# Mutating an antibody Fv against an archaeal L7Ae-family protein

Target, an archaeal ribosomal protein L7Ae/L30e/S12e/Gadd45 domain-containing protein: MTLKDLVEAKKANKISYGINVVLKLAKKKKLGKNSRVFVCRDTREETLKELETAGVEFEVLKNKKDISRELELDFDSEVFLIN

Starting antibody Fv: VH: EVQLVESGGGLVQPGGSLRLSCAASGYDISEYEMNWVRQAPGKGLEWMGWIYLDESKIIYADSVKGRFTFSLDTSKSTAYLQMNSLRAEDTAVYYCARLGRQGYFDYWGQGTLVTVSS VL: DIQMTQSPSSLSASVGDRVTITCKASQNIGLMLAWYQQKPGKAPKALIYSAFLRESGVPYRFSGSGSGTDFTLTISSLQPEDFATYYCQQSYSDPYTFGQGTKVEIK

Modelled complex:
């Protein structure tokens, strides 16, 4: 699995972080067909269940720490959105 | 419709060589990682390795490292498995399997049988 | 390498029975576990991914649970078409190892 699209989105400042942004857009039916949601491999079960309940499809990345390192972030996130 | 079709299996003597093909259709082979899995008669599934989309990274299981080579021809939508120095324990059905974006093998070929026998 | 240990190795059950198959990982793999069904002479078919999410078209009688190291596949009411061998697989890190398989036979 590749994270190249996420790295390109980071360079373009097009990433939103966290499940709350995704759930809010899903409730408003503003997740377009070109929107992509990503989760880390160590995402908590309750986070994945919330995405499933909201009807949100997702792609699986590496662990939070690996993703933070690859994206050069000062924080960890379980969920990423390219909208 | 996504389809994977293996071919090239057959009977080969120990020490011989054989090349398997995995023809892909219904998707862009350059967008997904391809894995090879084998299953000896009456045995479980053994992951053999995977090939990264641009051939920049190829991972082999220790059991086949040095003897097997993976490759892609994206213009033909085909993955290849070159097997050299074959041994009796390489007798198996060989599958190609696509790694889906959700991190599991979502499509498999039907397999091709390789028999290594004197 | 992460070892995946399934149990039991085989079982016999009647139509309508609840069947439980377990899979244990040698280290924490989070939710990165899939279950596959394989019928004789056929390629494996994905049933469950991310430990609990059902693949499209898979009957609701199949469910998965667990996280970390201990995982379970449950068939709530066994049907004649469920006679098969079931494999778990971790996709946390390569090599993406499989369990040894569990053969389910219908009495």
């Amino acid at each position: 699995m590749t994270l190249k699209d996420l790295v390109e989105a980071k360079k373009a400042n097009k990433i939103s972080y966290g499940i709350n942004v995704v759930l809010k857009l899903a409730k408003k039916k503003k997740l377009g067909k070109n929107s992509r949601v990503f989760v880390c491999r160590d995402t908590r079960e309750e986070t994945l269940k919330e995405l499933e309940t909201a009807g949100v499809e997702f792609e699986v990345l590496k662990n939070k720490k690996d993703i933070s390192r690859e994206l050069e972030l000062d924080f960890d996130s379980e969920v990423f959105l390219i909208n | 419709e996504v389809q994977l079709v293996e071919s090239g299996g057959g009977l080969v003597q120990p020490g011989g060589s054989l090349r398997l093909s995995c023809a892909a259709s219904g998707y862009d082979i350059s967008e997904y990682e391809m894995n090879w899995v084998r299953q000896a008669p009456g045995k479980g599934l053994e992951w053999m390795g995977w090939i990264y989309l641009d051939e920049s990274k190829i991972i082999y299981a220790d059991s086949v490292k040095g003897r097997f080579t993976f490759s892609l021809d994206t213009s033909k939508s085909t993955a290849y498995l070159q097997m050299n120095s074959l041994r009796a324990e390489d007798t198996a059905v060989y599958y190609c399997a696509r790694l889906g974006r959700q991190g599991y093998f979502d499509y498999w070929g039907q397999g091709t049988l390789v028999t290594v026998s004197s | 390498d992460i070892q995946m240990t399934q149990s039991p190795s085989s079982l016999s059950a009647s139509v309508g029975d609840r069947v439980t198959i377990t899979c244990k990982a040698s280290q924490n793999i989070g939710l990165m576990l899939a279950w596959y069904q394989q019928k004789p002479g056929k390629a494996p078919k994905a049933l469950i991914y991310s430990a609990f999410l059902r693949e499209s078209g898979v009957p609701y009688r199949f469910s998965g649970s667990g996280s970390g190291t201990d995982f379970t596949l449950t068939i709530s009411s066994l049907q004649p078409e469920d006679f098969a061998t079931y494999y778990c697989q971790q996709s946390y890190s390569d090599p993406y190892t499989f369990g040894q398989g569990t053969k389910v036979e219908i009495k």

The site spanned target helices (Thr2, Glu45, Leu48, Lys49, Glu52), strands (Arg36, Glu59, Val60) and loops (Met1, Arg41 to Arg44, Glu57, Phe58, Asn63). The antibody's heavy chain (HC) initially reached it through Tyr52 and Arg101, and its light chain (LC) through all three CDR loops. Antibody residues are marked HC or LC and numbered sequentially along each chain.

Every structure and binding effect described here was computed, not measured. Each step tested one mutation against the template, the best design up to that point.

## Step 1: HC glutamine 102 to arginine

Arginine at this CDR-H3 position was predicted to strengthen binding. HC Gln102 had only grazed target Phe58 and Val60, whereas the arginine lay against target Glu57. A longer, positive side chain plausibly suited this acidic neighbor, although no salt bridge was modelled at this stage. The mutation entered the template.

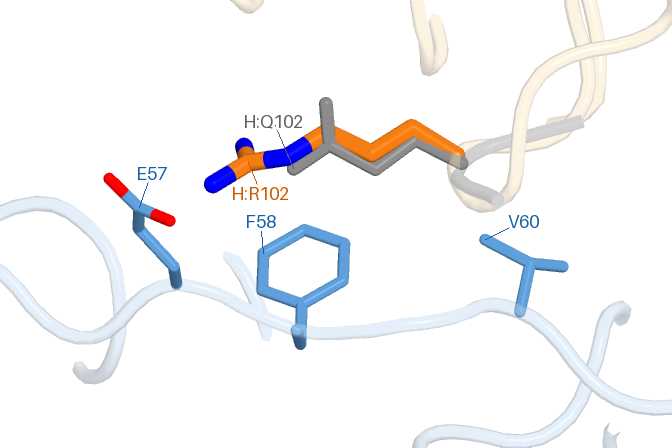
HC glutamine 102 to arginine beside target Glu57, Phe58 and Val60, with the old side chain gray, the new one orange and target residues blue. These views use one predicted model apiece and draw its polar contacts as dashes; the discussion ignores those that don't recur across predictions.

## Step 2: HC tyrosine 52 to arginine

Predicted binding stayed about level with arginine here in CDR-H2. In the template, HC Tyr52 rested on target Met1 and hydrogen bonded to its backbone. The arginine only brushed Met1 and Thr2, while LC Tyr92 gained a backbone hydrogen bond to target Arg41. Either the tyrosine contributed little or that gain offset its loss. Tyrosine was kept.

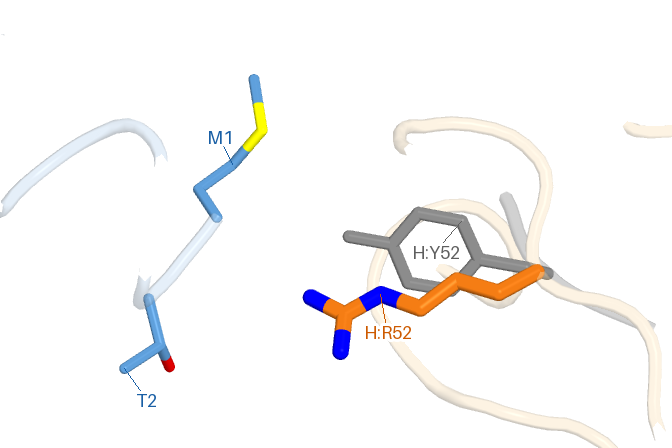
HC tyrosine 52 to arginine, with target Met1 and Thr2.

## Step 3: HC arginine 101 to aspartate

This CDR-H3 charge reversal was predicted to weaken binding greatly. HC Arg101 had lain along target Glu59 in a salt bridge, hydrogen bonded to Thr2 and paired backbone to backbone with Val60, despite the like charge of target Arg36 nearby. The mutant could not be placed reliably on the target. A short acid would probably lose the reach to Thr2 and repel Glu59. Arginine stayed.

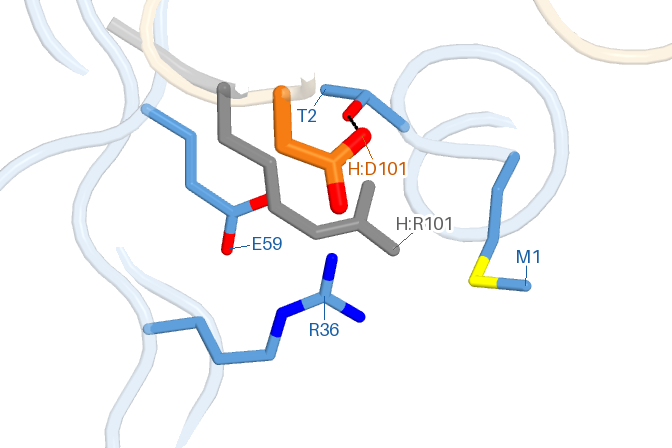
HC arginine 101 to aspartate, with target Met1, Thr2, Arg36 and Glu59.

## Step 4: HC arginine 102 to tryptophan

Tryptophan was predicted to weaken binding sharply and was dropped. Where HC Arg102 had rested against target Glu57, the mutant gave no trustworthy arrangement of the complex. The rigid, neutral ring may have been too bulky here, and it offered no charge to complement the glutamate.

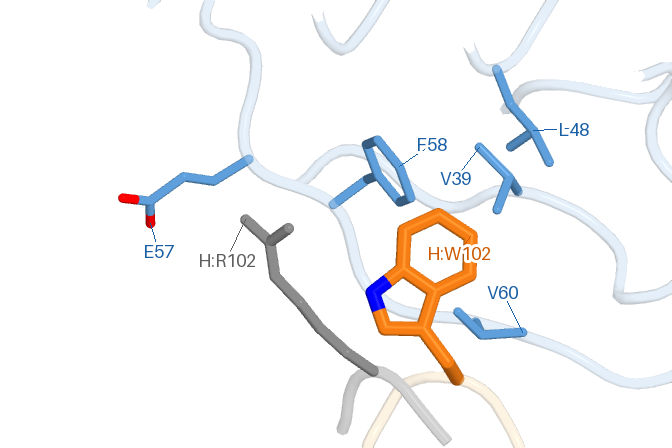
HC arginine 102 to tryptophan, with target Val39, Leu48, Glu57, Phe58 and Val60.

## Step 5: HC tyrosine 52 to phenylalanine

Removing the hydroxyl made no appreciable difference to predicted binding. The ring still leaned on target Met1, but the hydrogen bond to its backbone disappeared, suggesting that this bond was worth little. The template was unchanged.

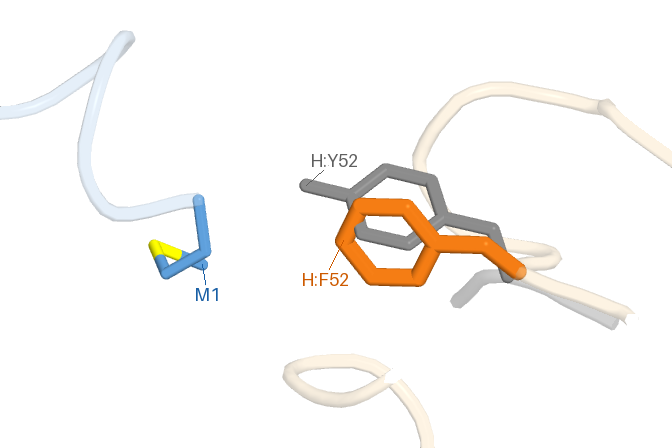
HC tyrosine 52 to phenylalanine, with target Met1.

## Step 6: LC serine 91 to aspartate

An acid at this CDR-L3 position was predicted to weaken binding severely. LC Ser91 had hydrogen bonded to target Arg41 through its own backbone, and the mutant's placement was uncertain. Aspartate might seem a natural partner for arginine, but a backbone contact does not mean that the side chain faces it. Extra size or a partly buried charge may have disturbed the loop. Serine remained.

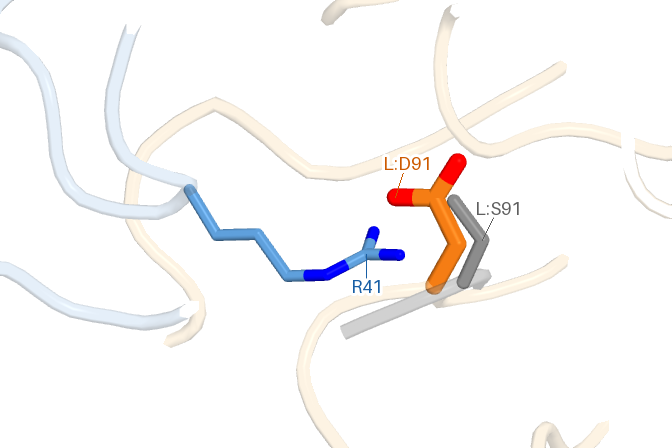
LC serine 91 to aspartate, with target Arg41.

## Step 7: HC arginine 101 to histidine

Histidine, too, was predicted to weaken binding greatly. No dependable model of the complex emerged to replace the arginine's links to target Thr2, Glu59 and Val60. Because histidine is short and mostly neutral, repulsion alone could not explain both substitutions here; arginine's length and positive charge probably mattered in themselves. It was retained.

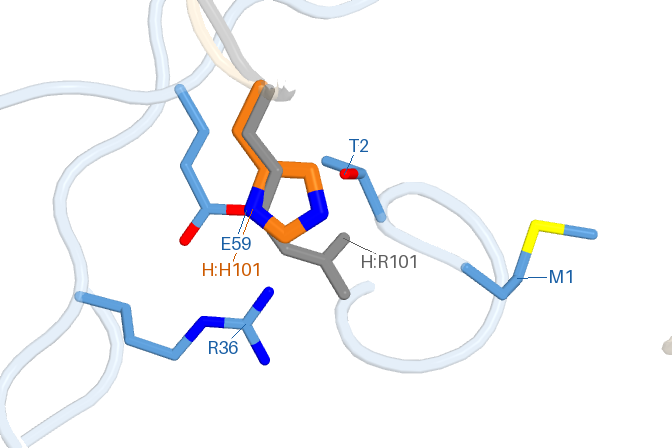
HC arginine 101 to histidine, with target Met1, Thr2, Arg36 and Glu59.

## Step 8: HC tyrosine 52 to leucine

With leucine, predicted binding was essentially unchanged. The side chain lost the tyrosine's hold on target Met1 and found no lasting partner, while LC Tyr92 again gained its backbone hydrogen bond to target Arg41. Tolerance of such different side chains suggested a peripheral position. The template kept tyrosine.

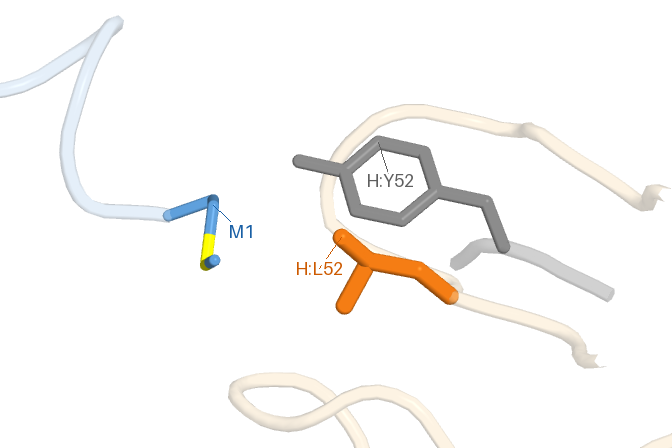
HC tyrosine 52 to leucine, with target Met1.

## Step 9: LC methionine 32 to glutamate

This CDR-L1 mutation was predicted to weaken binding by a wide margin. LC Met32 had nestled against target Arg41 and Val60, but the glutamate variant had no convincing bound orientation. Methionine can cover both a valine and the hydrocarbon stem of an arginine; putting a carboxylate there probably cost more in lost hydration than Arg41 could repay. Methionine stayed.

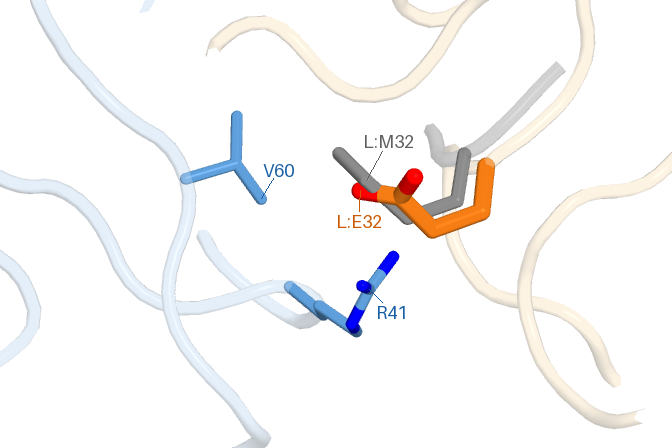
LC methionine 32 to glutamate, with target Arg41 and Val60.

## Step 10: HC arginine 102 to glutamate

Reversing this charge was predicted to weaken binding drastically. The arginine had touched target Glu57, and with glutamate the complex could not be modelled with confidence. Repulsion between the acids was a likely cause, consistent with arginine having outperformed neutral glutamine. The mutation was discarded.

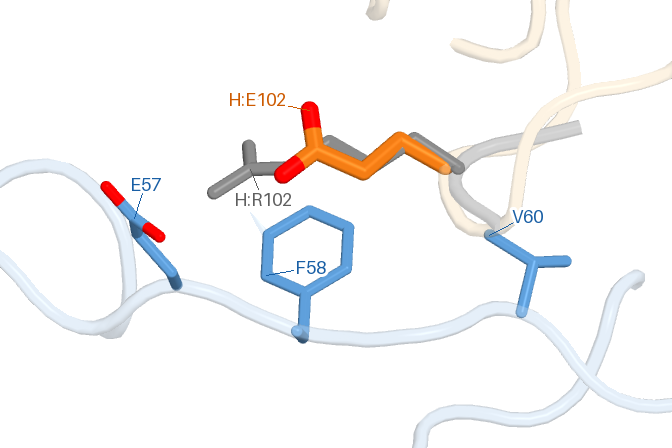
HC arginine 102 to glutamate, with target Glu57, Phe58 and Val60.

## Step 11: LC glycine 30 to tyrosine

Tyrosine in this part of CDR-L1 was predicted to strengthen binding greatly. LC Gly30 had made no consistent contact, whereas the new ring lay against target Asp42. Around neighboring target Arg41, LC Tyr92 gained packing and LC Tyr96 a hydrogen bond. LC Phe52 exchanged target Glu45 for Glu52, and HC Tyr52 stopped resting on target Met1.

The ring probably filled unused space and settled the light chain against this target loop, though the direct contact and the wider shifts could not be weighed separately. This design became the template.

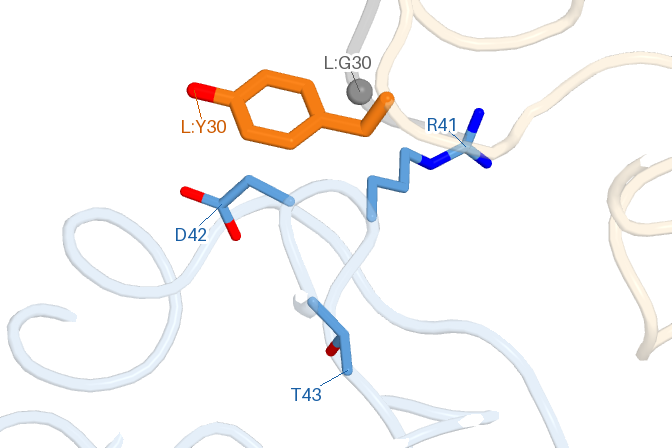
LC glycine 30 to tyrosine, with target Arg41, Asp42 and Thr43.

## Step 12: HC arginine 102 to tryptophan

On the new template, tryptophan was again predicted to weaken binding sharply. HC Arg102 now formed a salt bridge with target Glu57, which tryptophan could not supply, and the mutant's position was unresolved. The added LC tyrosine evidently did not compensate, so arginine stayed.

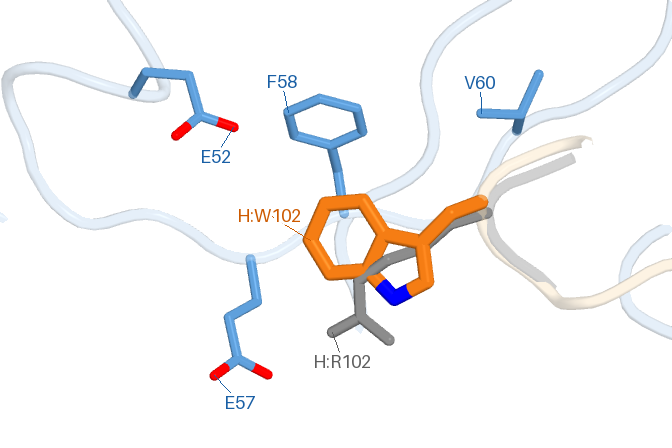
HC arginine 102 to tryptophan, with target Glu52, Glu57, Phe58 and Val60.

## Step 13: LC leucine 53 to isoleucine

Swapping these isomers in CDR-L2 left predicted binding much as it was. Both sat against target Glu52 and Phe58, so the patch seemed indifferent to where the hydrophobic side chain branched. Leucine was kept.

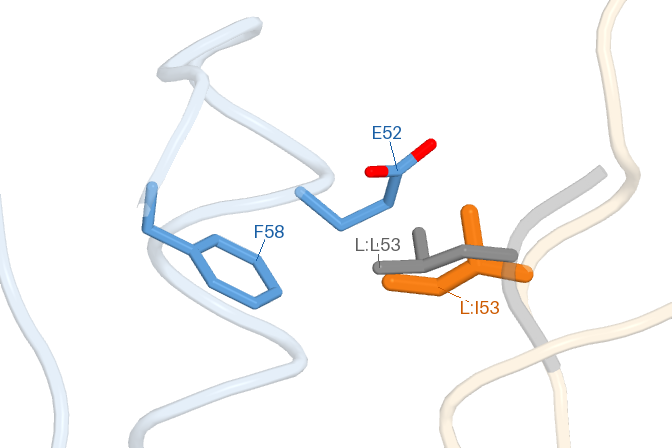
LC leucine 53 to isoleucine, with target Glu52 and Phe58.

## Step 14: HC glutamate 33 to glutamine

Neutralizing this CDR-H1 residue had little predicted effect on binding. Neither side chain engaged the target steadily. HC Tyr52 gained a hydrogen bond to the target Met1 backbone and LC Tyr96 lost its bond to target Arg41, shifts with no evident direct cause. The mutation was not adopted.

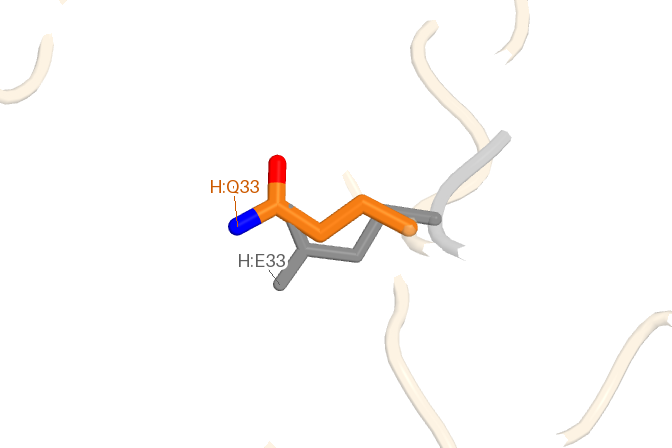
HC glutamate 33 to glutamine, with no target residue near enough to draw.

## Step 15: HC isoleucine 58 to threonine

Threonine here in CDR-H2 was predicted neither to strengthen nor to weaken binding appreciably. Like isoleucine, it made no persistent target contact, which probably explained the tolerance. HC Tyr52 gained a hydrogen bond to the target Met1 backbone, and at target Arg41 a bond from the LC Tyr92 backbone replaced that from LC Tyr96. Isoleucine remained.

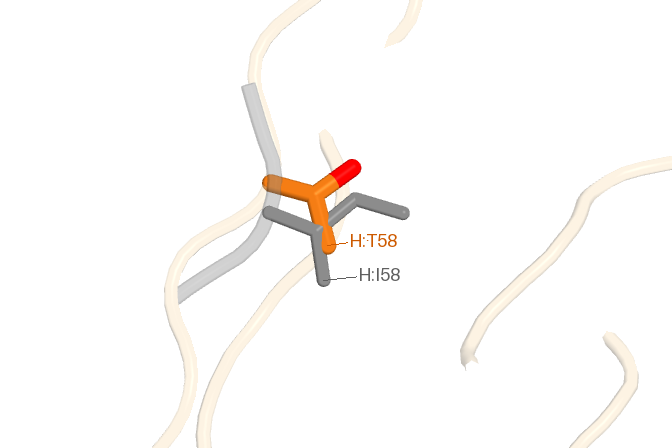
HC isoleucine 58 to threonine, with no target residue near enough to draw.

## Step 16: LC phenylalanine 52 to leucine

Leucine at this CDR-L2 position was predicted to weaken binding. LC Phe52 had spread across target Leu48, Lys49 and Glu52, whereas leucine met Glu45 and Lys49. LC Tyr92 gained its backbone bond to target Arg41, and HC Arg101 no longer lay close to target Arg36, but these changes did not make up the difference. The broader ring probably covered the helix better, especially its hydrophobic Leu48. Phenylalanine was retained.

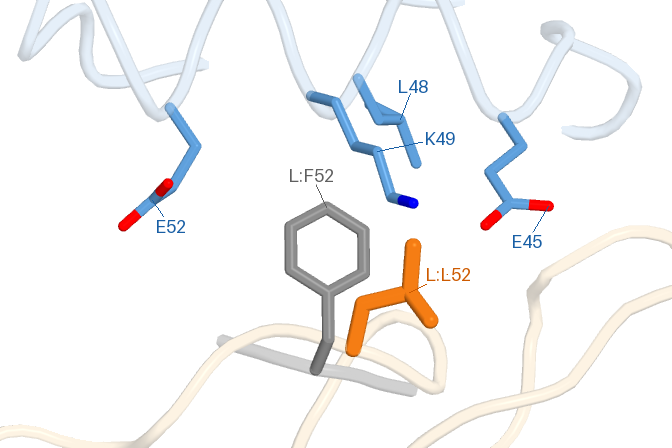
LC phenylalanine 52 to leucine, with target Glu45, Leu48, Lys49 and Glu52.

## The resulting design

The best design carried HC glutamine 102 to arginine and LC glycine 30 to tyrosine. It was predicted to bind far more strongly than the starting Fv, with moderate confidence in the modelled interface.

Final sequence: VH: EVQLVESGGGLVQPGGSLRLSCAASGYDISEYEMNWVRQAPGKGLEWMGWIYLDESKIIYADSVKGRFTFSLDTSKSTAYLQMNSLRAEDTAVYYCARLGRRGYFDYWGQGTLVTVSS VL: DIQMTQSPSSLSASVGDRVTITCKASQNIYLMLAWYQQKPGKAPKALIYSAFLRESGVPYRFSGSGSGTDFTLTISSLQPEDFATYYCQQSYSDPYTFGQGTKVEIK

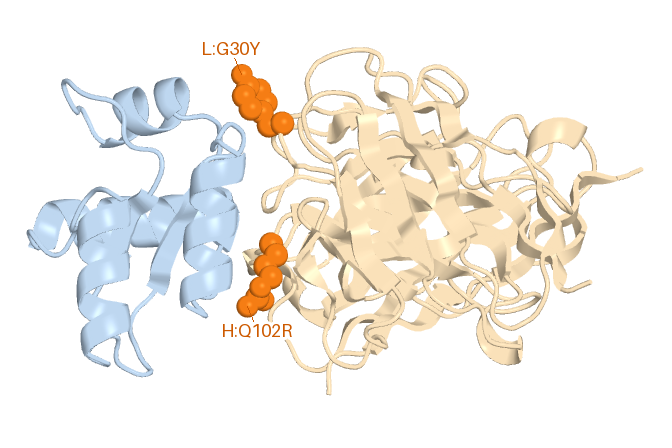
The whole final complex, with the target pale blue, the antibody pale orange and side chains that differ from the start as orange spheres.

## What this target wants from a binder

The predictions favored long, positive side chains at HC 101 and 102, facing target Glu59 and Glu57. Around target Arg41 and Asp42, they favored neutral residues: tyrosine at LC 30, methionine at LC 32 and a small serine at LC 91. Along the target helix, they preferred an aromatic ring at LC 52, with either leucine or isoleucine at LC 53. The substitutions tried at HC 33, 52 and 58 mattered little.

The changes to avoid were acids at HC 101, HC 102, LC 32 or LC 91, histidine at HC 101, tryptophan at HC 102 and leucine at LC 52. Matching charges appeared useful opposite the target's strand-edge glutamates, but proximity to target Arg41 was not enough to make an acid favorable.